# Tuning a nanobody against SrrA, swap by swap

The target is the transcriptional regulatory protein SrrA from Actinomycetes.

Target sequence: MGRTVLVVDDDPDVRELIAMSMSVVGGWLVVEATGGLEAVEIARRRRPDLVVLDVTMPEVDGIATFHLLQQDPLTAGVPVVLLTAAQRVGVQSWFGLDVAGVLAKPFDPIQLPVLVEALLLDRGQAMAQEA

Starting nanobody, numbered sequentially rather than by an antibody scheme: QVQLQESGGGLVQAGGSLRLSCAASGSISSFRSLDWDRQAPGKQRELVATINSRGLTLYADSVKGRFTISRDNAKNTVYLQMNSLKPEDTAVYYCNARNYTIGEPSERYWGQGTQVTVSS

Co-folded model of the target and the binder:
Amino acid sequence: MGRTVLVVDDDPDVRELIAMSMSVVGGWLVVEATGGLEAVEIARRRRPDLVVLDVTMPEVDGIATFHLLQQDPLTAGVPVVLLTAAQRVGVQSWFGLDVAGVLAKPFDPIQLPVLVEALLLDRGQAMAQEA
Amino acid sequence: QVQLQESGGGLVQAGGSLRLSCAASGSISSFRSLDWDRQAPGKQRELVATINSRGLTLYADSVKGRFTISRDNAKNTVYLQMNSLKPEDTAVYYCNARNYTIGEPSERYWGQGTQVTVSS
């Protein structure tokens, strides 16, 4: 069984591109959600190994979604990679959030899985050193 | 229960062209992506081209500008037009299909492969 990623974006064109990138290029099993509340429900049921989460979404945005995932013991341990506009990747509104990383949109679909996997590797090494 | 059957492979001189076809026994309109992969002797299988249900395409760098993937939903067929063929394109080419459903893990279906041999 391969690794599973939950891809969350309200824009169907962007969501499709992320899903295609992660599955076809990255070899992940993809599960999709169209918004934050749906993502939380699916994450509880499917227990993905990773969430790729758009920040800008109507009603429940990506930051709110991240907090909902963190509040639930079933999903709190799942690494989250945020996607946001390029000028916001390094801004302090992400500081202190326990995300695996923040990546820019637009992205290269060939490179997205490479960047995501690098973030996961760095997170796993940091957590192992704290044990 | 979808079966995929590739055809159109064969022997061709370098610089030549081939068109591969992948016929499906069921409707391909339900699949989110349709892909061509290839595997040369002694090498790992690699992505060649993919097309999604909206017509978005991605290509491996090694084939960009030379290969074109397309689909015909009415004929339940995916095509790979291969132009300017090189000996390094020699491989078994596999058609495969993927489905992504909101809330469900993706599924993947493979064809049996068709041999393409490009002679110098």
């Amino acid at each position: 069984m391969g690794r599973t990623v939950l891809v969350v974006d309200d824009d169907p064109d962007v969501r499709e591109l992320i899903a295609m990138s992660m599955s076809v290029v990255g070899g992940w099993l993809v599960v999709e959600a169209t918004g934050g509340l749906e993502a939380v429900e699916i994450a509880r049921r499917r227990r993905p190994d990773l969430v790729v989460l758009d920040v800008t979404m109507p009603e429940v945005d990506g930051i709110a979604t991240f907090h909902l995932l963190q509040q639930d013991p079933l999903t709190a341990g799942v690494p989250v990679v945020l996607l946001t506009a390029a000028q916001r990747v390094g801004v302090q509104s992400w500081f202190g959030l326990d995300v695996a990383g923040v990546l820019a949109k637009p992205f290269d679909p060939i490179q997205l899985p490479v960047l995501v996997e690098a973030l996961l590797l760095d997170r796993g090494q940091a957590m192992a050193q704290e044990a | 229960q979808v079966q995929l059957q590739e055809s159109g492979g064969g022997l061709v001189q370098a610089g030549g062209s081939l068109r591969l076809s992948c016929a499906a026994s069921g409707s391909i309109s339900s699949f989110r992506s349709l892909d061509w992969d290839r595997q040369a002797p002694g090498k790992q299988r690699e992505l060649v081209a993919t097309i999604n249900s909206r017509g978005l395409t991605l290509y491996a760098d090694s084939v960009k500008g030379r290969f074109t993937i397309s689909r015909d939903n009415a004929k339940n067929t995916v095509y790979l037009q291969m132009n300017s063929l090189k000996p390094e394109d020699t491989a078994v080419y596999y058609c495969n299909a993927r489905n992504y459903t909101i809330g469900e893990p993706s599924e993947r279906y493979w064809g049996q492969g068709t041999q393409v041999t490009v002679s110098s």

All structures and outcomes here are a model's predictions, and none has been checked by experiment.

## 1. N52→Y

The first variant puts a bulky tyrosine in the binder's CDR2 loop. The starting design has no reliable placement on SrrA, so N52 has no known partners. The predicted outcome of N52→Y is a loss of binding. The variant also fails to settle, leaving no contacts to explain why. The starting sequence remains the working design.

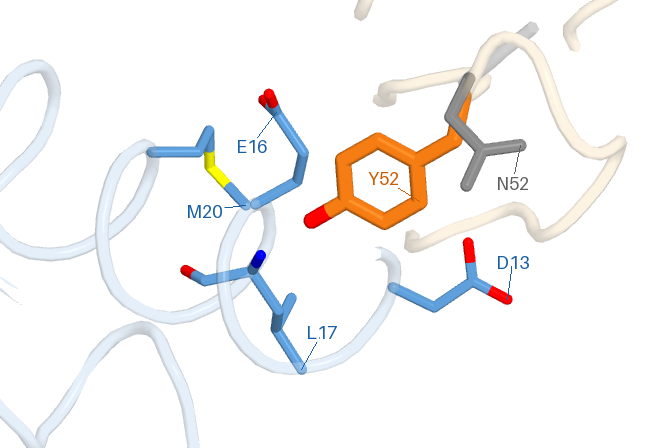
N52→Y near target D13, E16, L17 and M20, with the old binder laid onto the new pose (old side chain gray, new one orange, target residues blue). In every panel, a dashed line is a polar contact in that particular model; the text goes by what most predictions agree on, which may be fewer bonds.

## 2. T50→I/I102→S/G103→W

One swap falls in CDR2 and two in CDR3, again at positions without assignable contacts. This variant shows a drop in predicted affinity. Its placement is still uncertain, and no single swap can be blamed. All three are discarded.

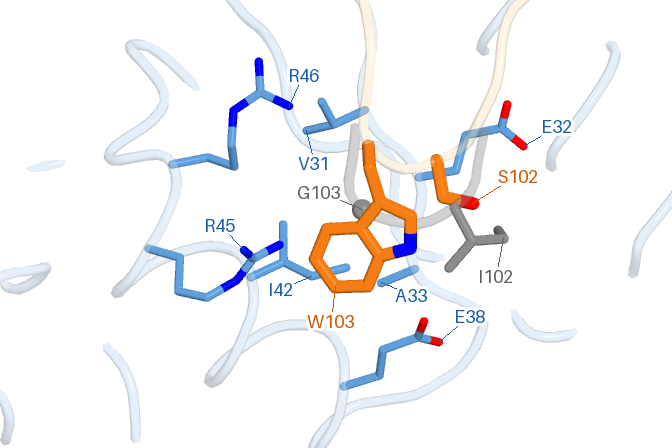
I102→S/G103→W beside target V31, E32, E38, R45 and R46.

## 3. S106→W

A small CDR3 serine with no established partners becomes tryptophan. Swapped into the working design, S106→W boosts modelled binding.

The binder now adopts a definite pose. Its W106 rests against target A19, M20, S23, V30 and E32, pairs backbone to backbone with V30, and hydrogen-bonds to E32. The broad ring probably anchors the loop by spanning a target helix and the neighboring strand. W106 is carried forward.

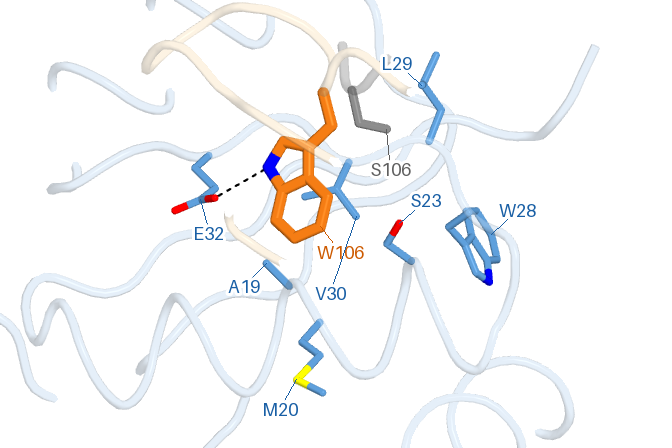
S106→W among target A19, M20, S23, V30 and E32.

## 4. R54→S/L58→I/R98→S

In CDR2, R54 leans on target D13 and forms salt bridges with D13 and E16, while the binder's L58 touches target M20 and I110. In CDR3, R98 hydrogen-bonds to target S23 and lies against V24. The model marks this variant as probably a much better binder.

Neither serine keeps a lasting contact, and I58 sits against target P109 and I110. The backbone of binder S53 also loses its hydrogen bond to target E16. Shedding two long, charged side chains may let the surfaces fit more comfortably, but the contacts don't explain the gain or apportion it. All three swaps join the working design.

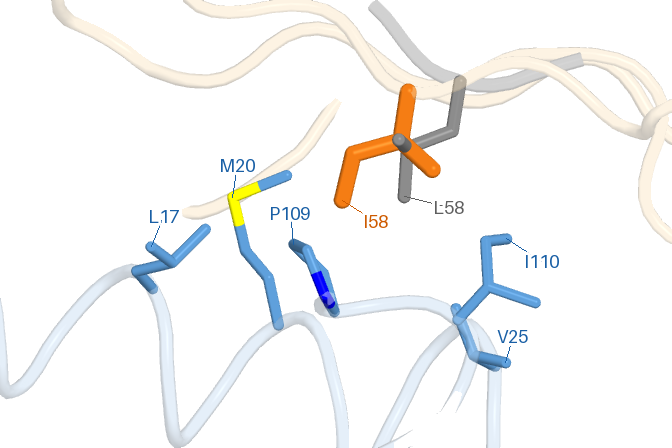
L58→I near target L17, M20, P109 and I110.

## 5. W106→D

Aspartate replaces the CDR3 tryptophan that covers target A19, M20, S23, V30 and E32. With W106→D, the binder is expected to hold SrrA far less firmly. It no longer finds a dependable pose, probably because a short acid cannot cover that largely nonpolar patch and would sit near the negative charge of target E32. W106 stays.

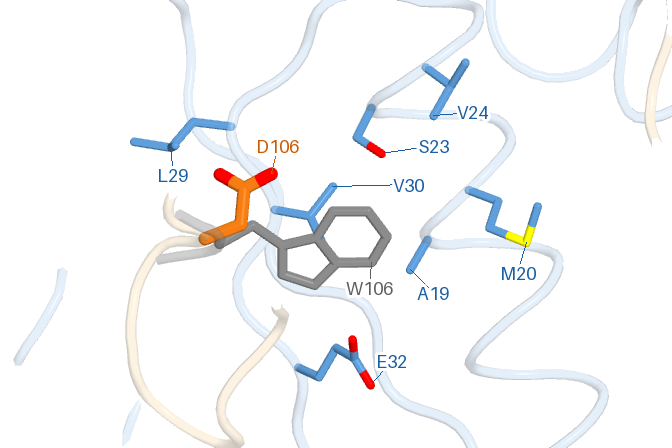
W106→D with target A19, M20, S23, V30 and E32.

## 6. G103→Y

G103 in CDR3 uses its backbone to hydrogen-bond with the backbone of target E32 and with target R45 and R46. Introducing tyrosine here severely compromises predicted affinity. The binder's placement becomes uncertain, suggesting that the loop needs glycine's small size or unusual backbone freedom. The swap is dropped.

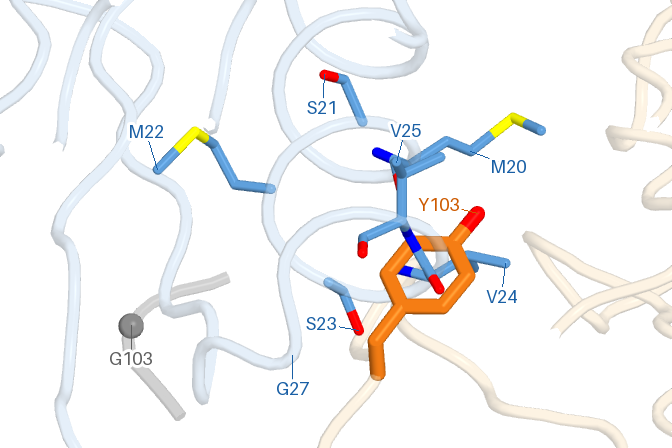
G103→Y laid onto the earlier design's pose, with target M20, S23, V24 and V25.

## 7. G103→P

The same glycine, bonded to target E32, R45 and R46, now becomes proline. The computed outcome is a large loss of binding.

The pose shifts, and P103 has no stable partner. Binder L56 picks up target E16 and M20, but binder R32 and D35 lose their packing against target E16 and V24, respectively. Proline restricts the backbone and lacks an amide hydrogen, so it probably cannot reproduce glycine's geometry. G103 is retained.

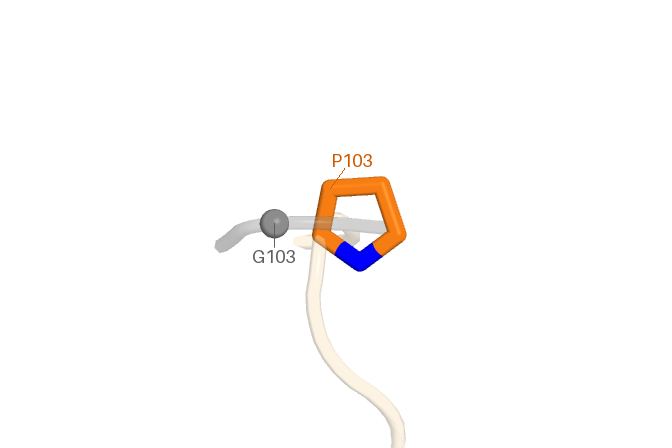
G103→P with the old binder laid onto the new pose and no target residue close enough to draw.

## 8. I102→Q/E104→Q/W106→K

In CDR3, I102 lies against target E32 and T34, E104 forms salt bridges with target R45 and R46, and W106 spans the target's helix and strand. Predicted affinity falls sharply for this variant.

In an altered pose, Q102 and K106 hydrogen-bond to the backbones of target E32 and S23, respectively, while Q104 only grazes target L29. Losing both the aromatic ring and the salt bridges is a plausible cause, though their effects can't be separated. None of the swaps is kept.

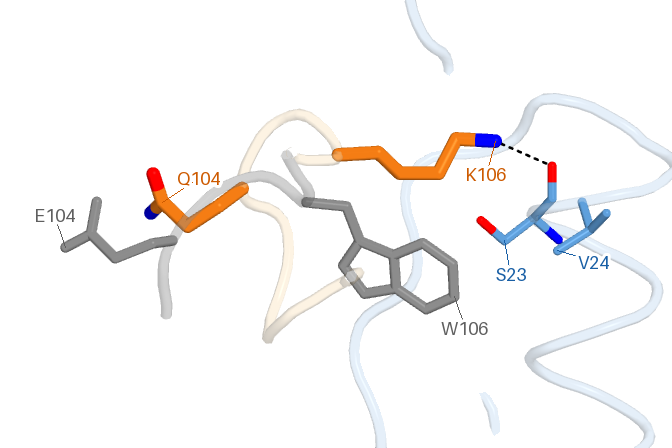
E104→Q/W106→K with target S23 and V24, the old binder laid onto the new pose.

## 9. D35→W/I51→G/S54→T

D35 in CDR1 touches target V24. In CDR2, I51 brushes target M20, and S54 has no regular partner. Together, these swaps greatly impair modelled binding.

W35 and G51 keep the old partners, and T54 just reaches target D13. Elsewhere, binder I58 gains target L17, while binder R32 loses its salt bridge to target E32. These modest changes don't clearly account for the drop, although glycine may weaken the support beneath CDR2. The working design stands.

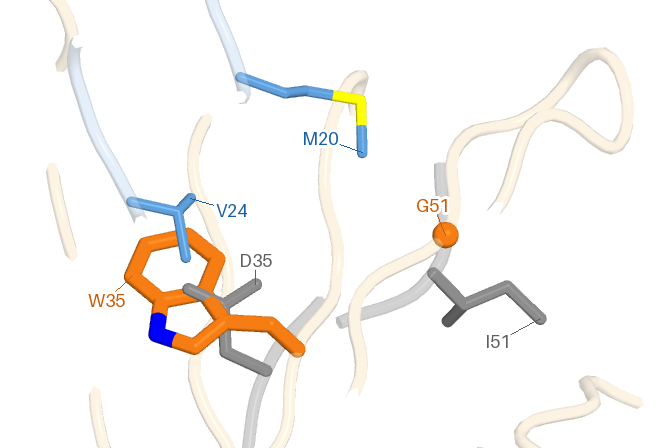
D35→W/I51→G beside target M20 and V24.

## 10. G103→Q

Flexible, polar glutamine replaces the CDR3 glycine that bonds to target E32, R45 and R46. By the model's account, this is probably a much worse binder, and no clear pose emerges. Aromatic, rigid and polar replacements have now each failed, which points to a need for glycine itself. It stays.

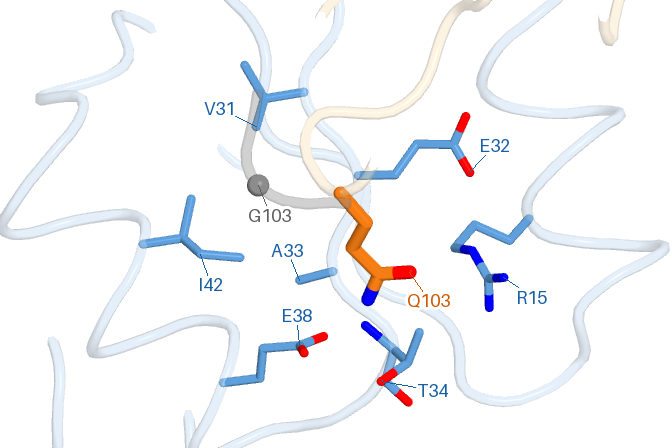
G103→Q laid onto the earlier design's pose, near target V31, E32, T34 and E38.

## 11. S33→Y/T50→I/Y59→F

S33 in CDR1 touches target M20. In CDR2, T50 meets target M20 and V24, and Y59 skims target I110. With these swaps, the binder is predicted to grip far less firmly.

It loses its defined placement. Extra bulk may crowd the surface around target M20, but no swap is isolated here, and T50→I has appeared only in combinations. The variant is set aside.

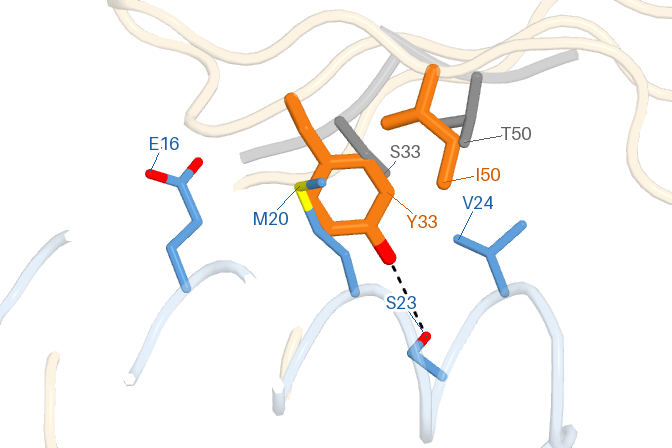
S33→Y/T50→I facing target E16, M20, S23 and V24.

## 12. L56→R

L56 in CDR2 makes only glancing contact with target L17. Introducing arginine leaves computed affinity badly compromised. There is no trustworthy pose to inspect, but a long, charged side chain may be hard to accommodate beside this hydrophobic part of the helix. Leucine remains.

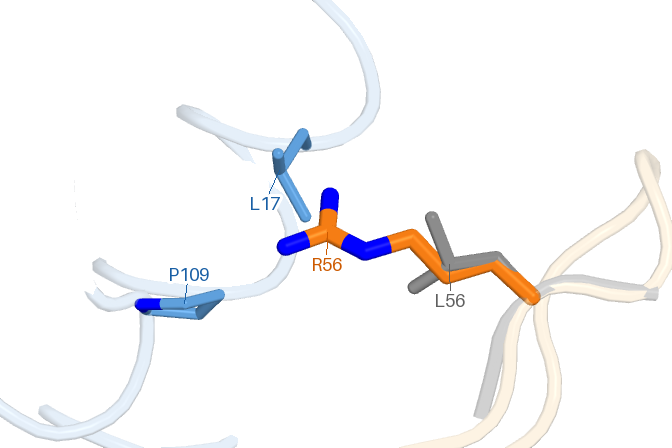
L56→R laid onto the earlier design's pose, near target L17 and P109.

## 13. I102→E

Glutamate replaces the CDR3 isoleucine that rests on target E32 and T34. The predicted outcome is a steep loss of binding.

E102 lands near another acid, target E38. Binder G103 loses its backbone bond to target E32, and binder E104 loses its salt bridge to target R45. Charge repulsion probably disturbs this whole stretch of the loop. I102 is kept.

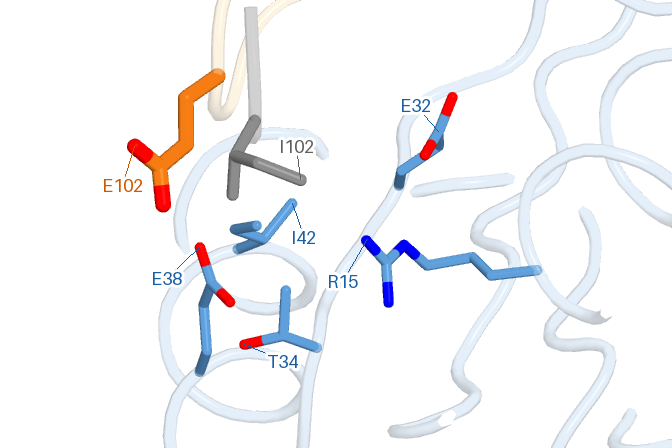
I102→E among target R15, E32, T34, E38 and I42.

## 14. S33→T

This swap adds a methyl group to the CDR1 serine that touches target M20. The variant shows a gain in predicted affinity.

T33 reaches both M20 and V24 on the target. Binder L56 also gains contact with that methionine, while W106 gives it up. The methyl probably fills a small gap against the hydrophobic helix face without crowding it. T33 enters the working design.

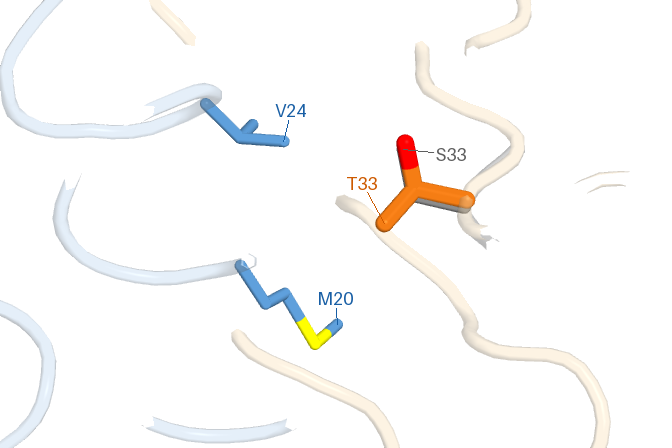
S33→T against target M20 and V24.

## 15. L56→N/I58→N/R108→L

In CDR2, L56 now touches target L17 and M20, and I58 touches target M20, P109 and I110. R108 in CDR3 hydrogen-bonds to target S23. Swapped into the working design, the trio strongly impairs modelled binding.

The binder no longer settles in one place. Polar asparagines are probably poor partners for the hydrophobic patch, and leucine's side chain cannot hydrogen-bond, though each swap's share is unknown. All three are dropped.

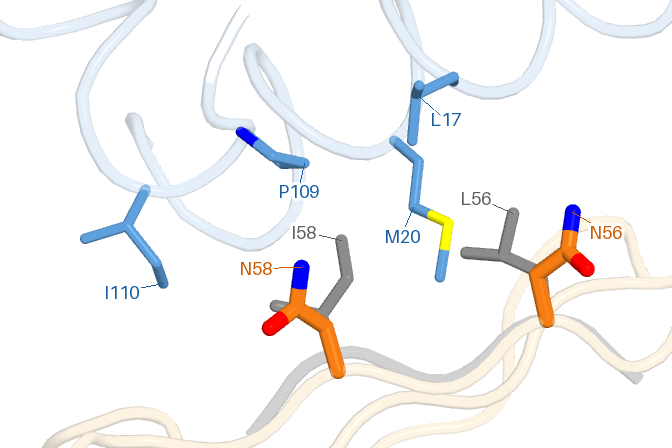
L56→N/I58→N laid onto the earlier design's pose, with target L17, M20, P109 and I110.

## 16. R108→Y

Here only the CDR3 arginine bonded to target S23 changes. The prediction is that R108→Y probably makes a far worse binder. Y108 still hydrogen-bonds to that serine, so the contacts don't explain the loss. Arginine's charge or flexibility may matter, and R108 stays.

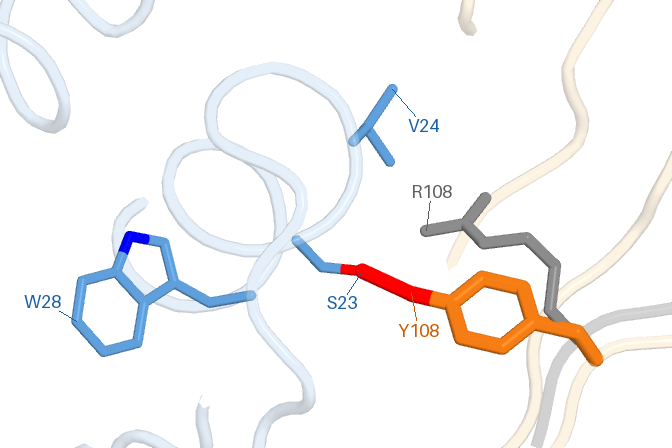
R108→Y near target S23, V24 and W28.

## The resulting design

The best design is variant 14, which carries S33→T/R54→S/L58→I/R98→S/S106→W. It has a well-defined modelled interface and is predicted to bind far better than the starting nanobody.

Final sequence: QVQLQESGGGLVQAGGSLRLSCAASGSISSFRTLDWDRQAPGKQRELVATINSSGLTIYADSVKGRFTISRDNAKNTVYLQMNSLKPEDTAVYYCNASNYTIGEPWERYWGQGTQVTVSS

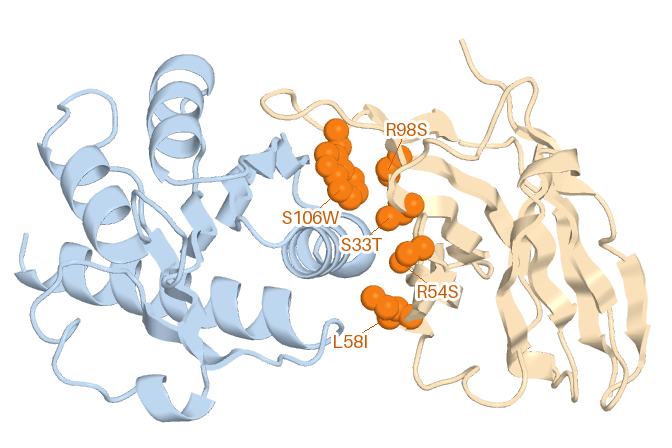
The final complex, with SrrA pale blue, the binder pale orange and side chains that differ from the start as orange spheres.

## What SrrA wants from a binder

In CDR3, the predictions favor tryptophan at 106 to span helix and strand, and glycine at 103 for backbone bonding. Nonpolar I102 suits the spot beside target E32 and T34, while acidic E104, never varied alone, complements target R45 and R46. Arginine is preferred to tyrosine at 108.

Against the hydrophobic surface of target L17, M20, V24, P109 and I110, the predictions favor small to medium side chains with nonpolar surface: binder T33, T50, L56 and I58. Serines at 54 and 98 are supported only as a package with I58.

The predictions argue against replacing the binder's G103 or W106, placing an acid at 102, or putting arginine at 56. More tentatively, since the evidence comes from combined swaps, they disfavor extra bulk at 33 and 50 and polar side chains at 56 and 58.